Client: What is the target, and where does the binder sit?

Consultant: It is an EFTu/EF1A C-terminal domain-containing protein from Paenibacillus. A nanobody is modelled against a patch of strands and loops. Every structure and outcome here comes from computation, not experiment.

Client: The target sequence is: MKTVGTVKIYFLTADEGGQSIIPVGNFSIPIIFEEDRELINGLWSAVIEFHKSPNTQRDTTADLYLLFHEKEEAPNHLIKPGMKFELTTNRVIAKGIIETSKNK

The starting nanobody, numbered sequentially rather than by an antibody scheme, is: QVQLQESGGGLVQAGGSLRLSCTTSGFIFSIYRISWFRQAPGEEREFVGRIILILGTTRYADSVKGRFTISRDNAKNTFYLQMNSLKTEDTAVYYCAAYYPNERAAYWGQGTQVTVSS

A model of the two together, with the target as the first chain:
Amino acid sequence: MKTVGTVKIYFLTADEGGQSIIPVGNFSIPIIFEEDRELINGLWSAVIEFHKSPNTQRDTTADLYLLFHEKEEAPNHLIKPGMKFELTTNRVIAKGIIETSKNK
Amino acid sequence: QVQLQESGGGLVQAGGSLRLSCTTSGFIFSIYRISWFRQAPGEEREFVGRIILILGTTRYADSVKGRFTISRDNAKNTFYLQMNSLKTEDTAVYYCAAYYPNERAAYWGQGTQVTVSS
């Protein structure tokens, strides 16, 4: 089962603690869900697939799903409407919200 | 495969201090979270504290706040639990657990006994 969210993402500027160059193509990155900030469900990588490619904007839309969504313990249930999230490396580079979700 | 070993347990008088070690044989830089748990005879395993390395945050059980501190030494592949102002109710077997990205299950050590005498 693969849960795919439609998301809005804002990529933080360098002054906000993010990156001066934004991603232009699809990528994967650790995600932190607002309702699981203590990572009780673990730390998981999300795949970001931009709706418009190449991406040219900090405020953009994409599909989001967990890289290892097939693992039974993967927290696909957190990909739900209204869930806020952060995309992070050693620092937060983007913030977003899941608007809709669909199981495939 | 990752292996963890706790050490540093022993007998200590109430009010004393001990430092427990959790040494890993795996890739320490991939670990995103270290948790410490304890278990007294006849009781369920109890959360003591954790450090979430990617976030730089710590959390401790209310019963140990201000007395216990988690730290690490990357050069020795070791995480520590510093236990100060020990009480008899701190008597338990102490376990460390390491967590890696993209999986839920922890890797556990064998435990080390801490006994606090009055």
């Amino acid at each position: 089962m693969k849960t795919v969210g439609t998301v809005k993402i804002y990529f933080l500027t360098a002054d906000e603690g993010g990156q001066s160059i934004i991603p232009v193509g699809n990528f994967s990155i650790p995600i932190i869900f607002e309702e699981d900030r203590e990572l009780i469900n673990g730390l998981w990588s999300a795949v970001i697939e931009f709706h418009k490619s190449p991406n040219t904007q900090r405020d953009t839309t994409a599909d989001l799903y967990l890289l290892f969504h097939e693992k039974e313990e993967a927290p696909n249930h957190l990909i739900k409407p209204g869930m806020k999230f952060e995309l992070t490396t050693n620092r937060v580079i983007a913030k977003g919200i899941i608007e809709t979700s669909k199981n495939k | 495969q990752v292996q963890l070993q706790e050490s540093g347990g022993g007998l200590v008088q109430a009010g004393g201090s001990l430092r427990l070690s959790c040494t890993t044989s795996g890739f320490i830089f991939s670990i995103y979270r270290i948790s410490w748990f304890r278990q007294a005879p006849g009781e369920e395993r109890e959360f003591v504290g954790r450090i979430i390395l990617i976030l730089g945050t710590t959390r401790y059980a209310d019963s140990v706040k201000g007395r216990f501190t988690i730290s690490r030494d990357n050069a020795k592949n070791t995480f520590y639990l510093q236990m100060n102002s020990l009480k008899t109710e701190d008597t338990a077997v102490y376990y460390c657990a390491a967590y890696y990205p993209n999986e839920r299950a922890a890797y556990w050590g064998q435990g080390t006994q801490v006994t606090v005498s009055s």

The first step is I52Q in CDR2, where the isoleucine rests against target E38. Would the variant bind weaker or stronger?

Consultant: Far weaker, by prediction, with no reliable placement on the target. Glutamine may be too polar and flexible here. The starting design remains the template, the best so far, on which each step builds.

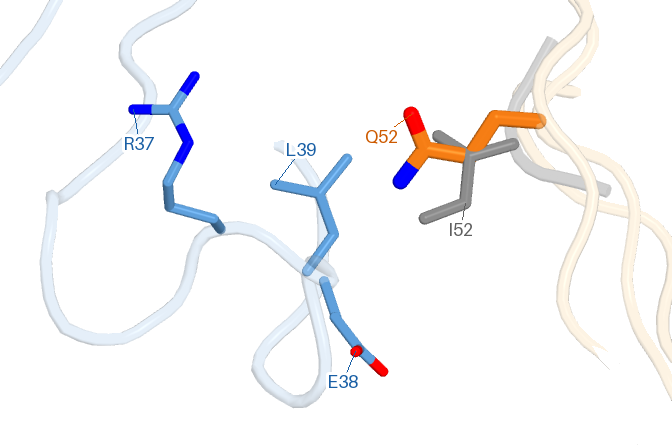
I52Q overlaid on the template's pose, with the old side chain gray, the new orange, and target R37, E38 and L39 blue. Each close-up shows one of several predicted models, with close polar atoms joined by dashes; the description keeps to bonds found in a majority of the models.

Client: In CDR3, R104 touches target N41 and E73 and hydrogen-bonds to the I40 backbone. Verdict on R104P?

Consultant: Predicted beneficial, so it joins the template. Proline keeps only the E73 contact, but binder N102 gains a hydrogen bond to target S45. Proline restricts the backbone, which may steady the loop.

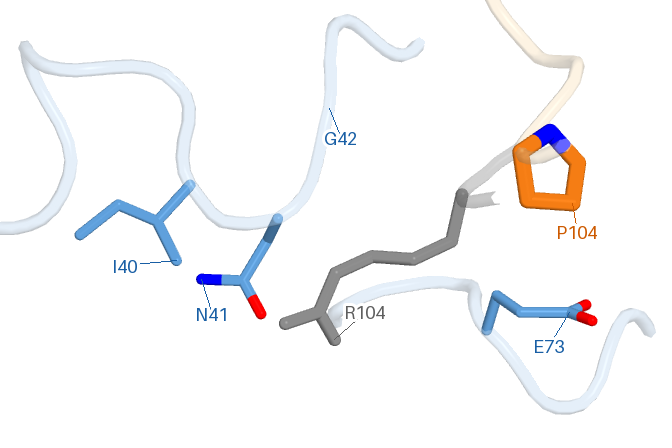
R104P beside target I40, N41, G42 and E73.

Client: Next come I52Y, I54N, N102I and P104K. On the target, I52 grazes E38 and L39, I54 meets L43, T88 and T89, and P104 meets E73. N102 lies against W44 and F68 and hydrogen-bonds with L43, S45 and K71. Does affinity go up or down?

Consultant: Sharply down in the prediction, with no convincing complex. Isoleucine cannot make asparagine's side-chain hydrogen bonds, though any of these changes could be responsible.

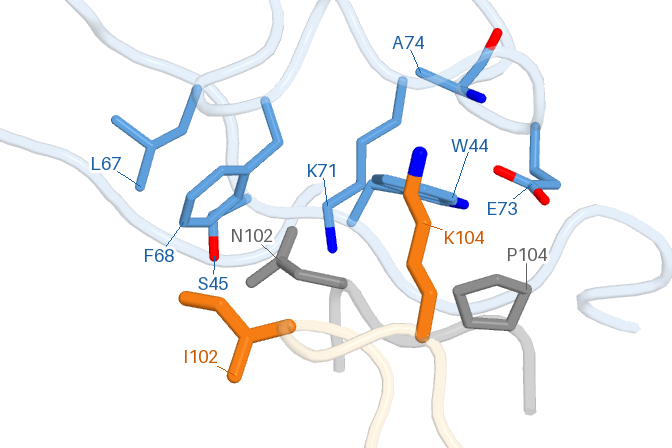
N102I and P104K overlaid on the template's pose, near target W44, S45, F68 and E73.

Client: What about P101V with N102D? The proline touches target L43, and the asparagine holds that same network. Weaker or stronger?

Consultant: Stronger, the predictions say, and both carry forward. V101 reaches target W44 as well as L43. D102 keeps the hydrogen bonds and sits closer against target S45. A snugger fit may explain the gain, but neither change is isolated.

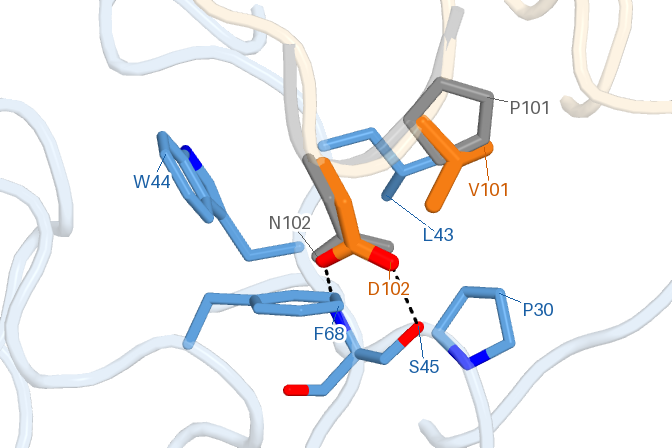
P101V and N102D among target P30, L43, W44, S45 and F68.

Client: Verdict on R33K with A106P? R33, in CDR1, brushes target L39, while A106, in CDR3, has no lasting contact.

Consultant: Predicted neutral, so the template stays. Lysine likewise skims L39 and proline finds no partner, although binder I54 picks up target I32. Both changed positions seem peripheral.

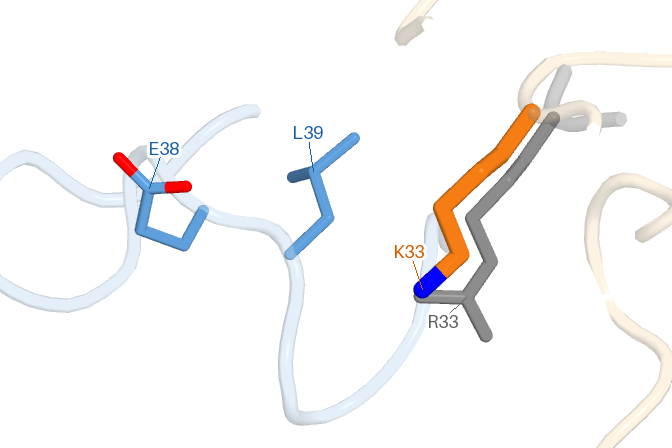
R33K near target E38 and L39.

Client: D102 engages target L43, W44, S45, F68 and K71. I'd welcome your opinion on whether D102I alone pushes affinity up or down.

Consultant: Far down, as modelled, leaving no dependable pose. A branched hydrocarbon probably fits poorly where a small polar group accepts hydrogen bonds from S45.

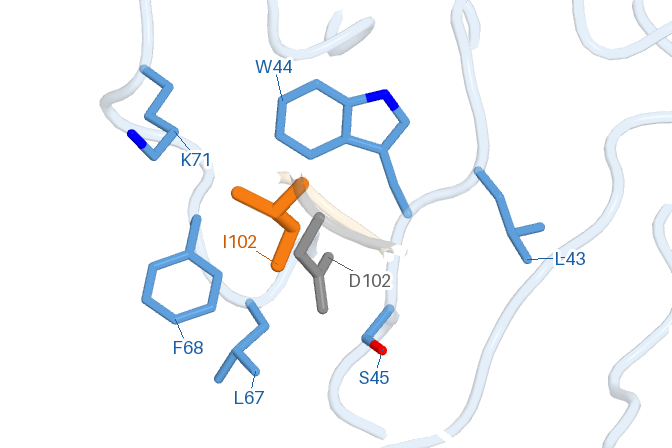
D102I among target L43, W44, S45, F68 and K71.

Client: Now take Y32H, R50L, R59G and P104V. Y32, in CDR1, covers target L39, G42 and L43. In CDR2, R50 forms a salt bridge with target E38, which R59 grazes. P104 touches target E73. Weaker or stronger?

Consultant: Much weaker is the expectation, and no clear binding mode emerges. Removing both positive charges near E38 is a plausible cause, as is shrinking the aromatic ring.

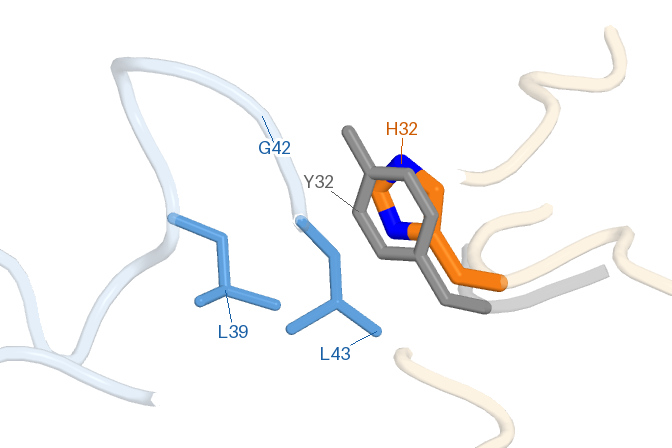
Y32H beside target L39, G42 and L43.

Client: Verdict on D102N with E103A? D102 nestles against target S45 and its neighbours, and E103 just reaches target K71.

Consultant: Detrimental, by prediction. Asparagine keeps the hydrogen bonds but loses the close fit to S45, and alanine has no steady partner. Both changes remove negative charge near K71, which may matter.

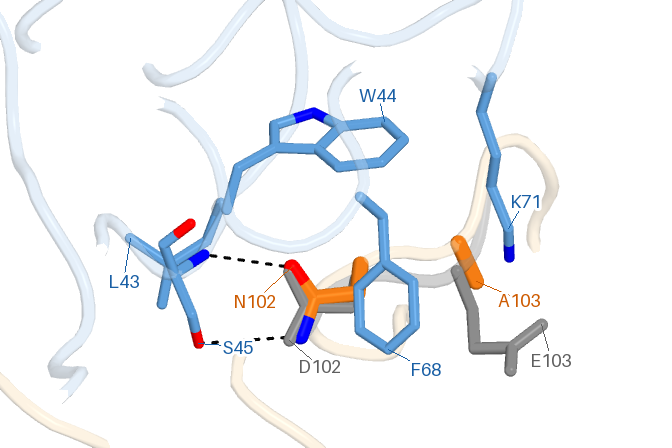
D102N and E103A near target W44, S45, F68 and K71.

Client: V101 contacts target L43 and W44, and P104 contacts target E73. Do V101I and P104R move affinity up or down?

Consultant: Down, as computed. Isoleucine adds target P30, as does binder I54, and arginine regains target N41, but D102 loses its packing against target S45. Giving up the proline may unsettle the loop despite the extra contacts.

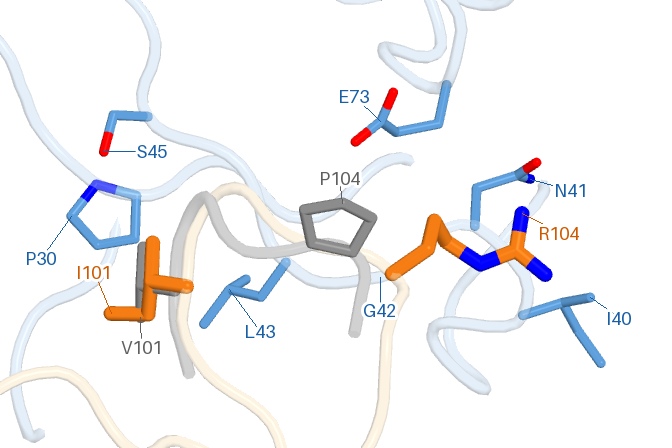
V101I and P104R with target P30, N41, L43, S45 and E73.

Client: Suppose P104R comes with D102T, again altering the residues facing target E73 and S45. Weaker or stronger?

Consultant: Far weaker in the modelling, with no trustworthy placement. Threonine is polar, but its branched shape may misplace the hydrogen bonds. Losing the proline probably contributes too.

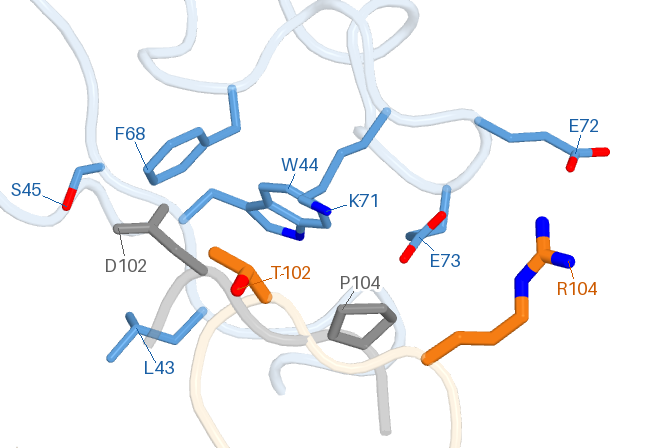
D102T and P104R near target W44, S45, F68 and E73.

Client: R59 and E103 only brush target E38 and K71, respectively. Verdict on R59L with E103T?

Consultant: Predicted detrimental. Leucine still skims E38, threonine holds no contact, and binder V101 loses target W44. Opposite charges attract at a distance, so the old residues may contribute more than their light contacts suggest.

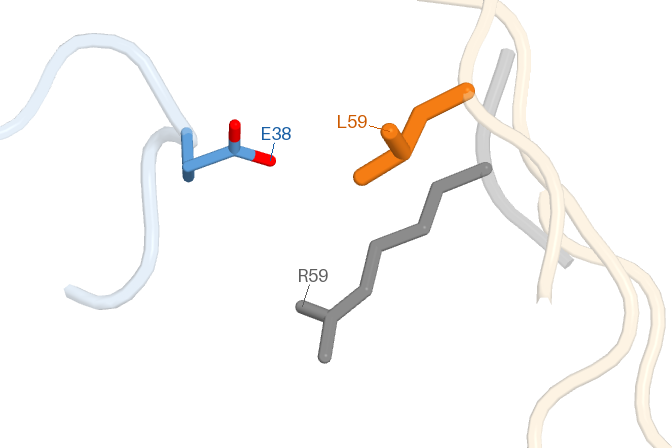
R59L beside target E38.

Client: Next are I28T and S30R in CDR1, with I54V and A106P. Only I54 has steady partners: target L43, T88 and T89. Up or down?

Consultant: Up, by prediction, and all four enter the template. V54 keeps only T88, and the other three remain unengaged. Binder I52 settles against target E38, while V101 loses target W44. These contacts don't readily explain the gain.

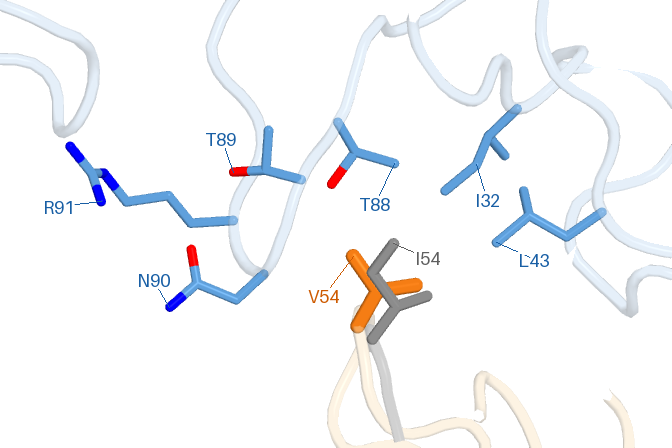
I54V among target I32, L43, T88 and T89.

Client: Would D102I with P104Q bind weaker or stronger than this template? D102 still holds its network around target S45, and P104 still meets target E73.

Consultant: Much weaker, the predictions suggest, without a settled pose. That matches D102I alone, so it says little about the glutamine.

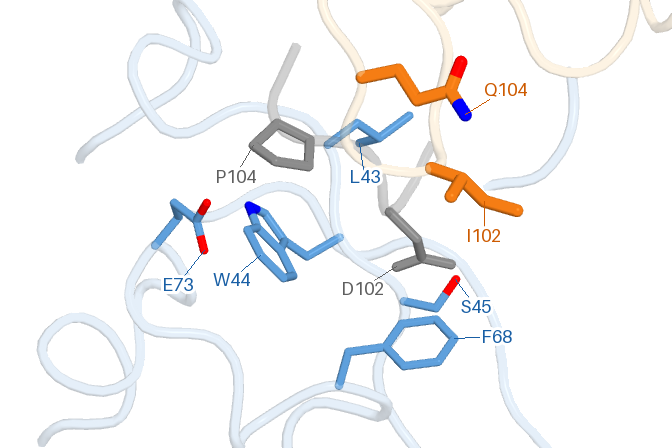
D102I and P104Q near target L43, W44, S45, F68 and E73.

Client: R50 pairs with target E38, and L55, also in CDR2, leans on target I32. Verdict on R50Y with L55D?

Consultant: Strongly detrimental, as modelled. Tyrosine touches E38 without a salt bridge, and aspartate leaves I32. Binder I52 loses E38, though R33 gains a hydrogen bond to the target L39 backbone. The loss of both a charge pair and a hydrophobic contact is the likely cost.

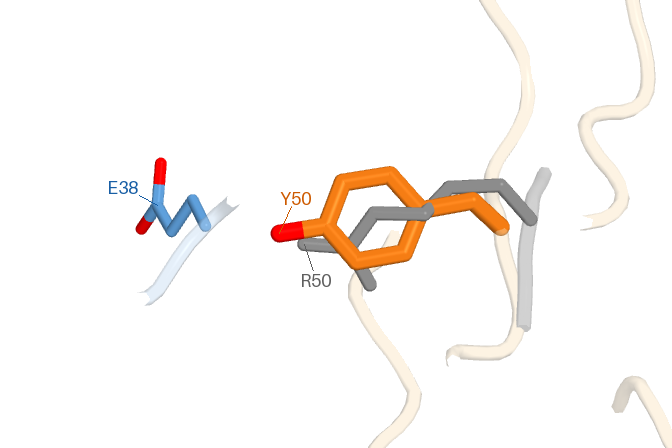
R50Y beside target E38.

Client: Consider I52Y, V54Q, L55D and D102W. On the target, I52 touches E38 and L39, V54 touches T88, L55 touches I32, and D102 binds around S45. Up or down?

Consultant: Predicted affinity falls steeply, and no credible complex forms. Tryptophan is probably too bulky at 102, but the CDR2 changes cloud the cause.

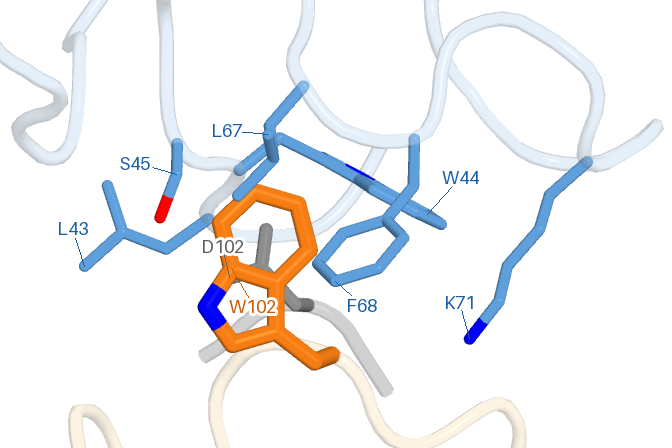
D102W overlaid on the template's pose, among target L43, W44, S45, F68 and K71.

Client: And Y32W with I52D? Y32 lies over target L39, G42 and L43, and I52 against target E38 and L39. Weaker or stronger?

Consultant: Weaker, by prediction. Tryptophan keeps tyrosine's partners, but aspartate disengages, perhaps repelled by E38. Binder L55 loses target I32, while V54 gains target L43 and R33 bonds to the E38 backbone. I suspect the aspartate, though it isn't isolated.

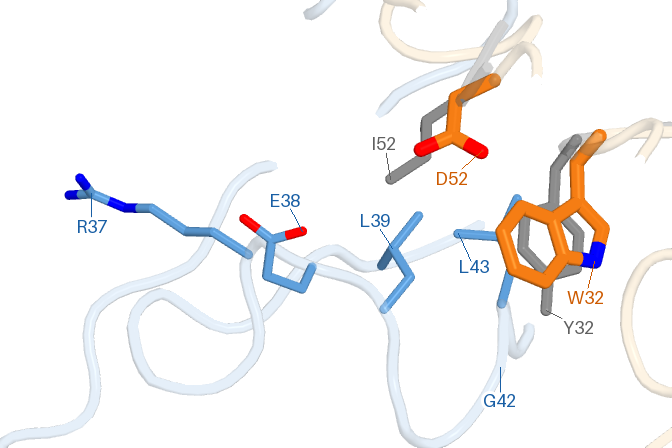
Y32W and I52D near target E38, L39, G42 and L43.

Client: Which design comes out best?

Consultant: The one carrying I28T, S30R, I54V, P101V, N102D, R104P and A106P. It is predicted to bind far better than the start, with a confidently modelled interface.

Its sequence is: QVQLQESGGGLVQAGGSLRLSCTTSGFTFRIYRISWFRQAPGEEREFVGRIILVLGTTRYADSVKGRFTISRDNAKNTFYLQMNSLKTEDTAVYYCAAYYVDEPAPYWGQGTQVTVSS

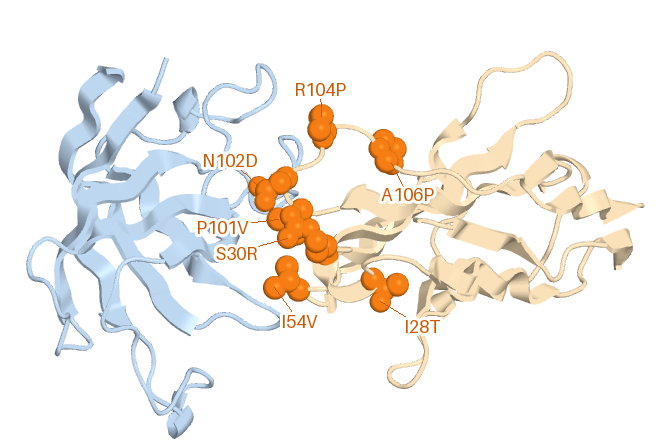
The final complex, with the target pale blue, the binder pale orange, and side chains that differ from the start as orange spheres.

Client: So what does this target want from a binder?

Consultant: The predictions favor a CDR3 with a small hydrogen-bond acceptor at 102, aspartate or else asparagine, facing target S45 while its backbone pairs with L43. Around it they favor valine at 101 against target P30 and L43, proline at 104, and probably glutamate at 103.

Elsewhere they favor arginines at 50 and 59 for salt bridges with target E38, and an aromatic ring at 32 over target L39, G42 and L43. Aliphatic side chains suit 52, 54 and 55, meeting the target at E38 and L39, at T88, and at I32, respectively.

They disfavor glutamine at 52 and isoleucine at 102 most clearly, since each appears alone. Combined changes also argue against other branched or bulky residues at 102, acids at 52 or 55, and removing positive charge near target E38.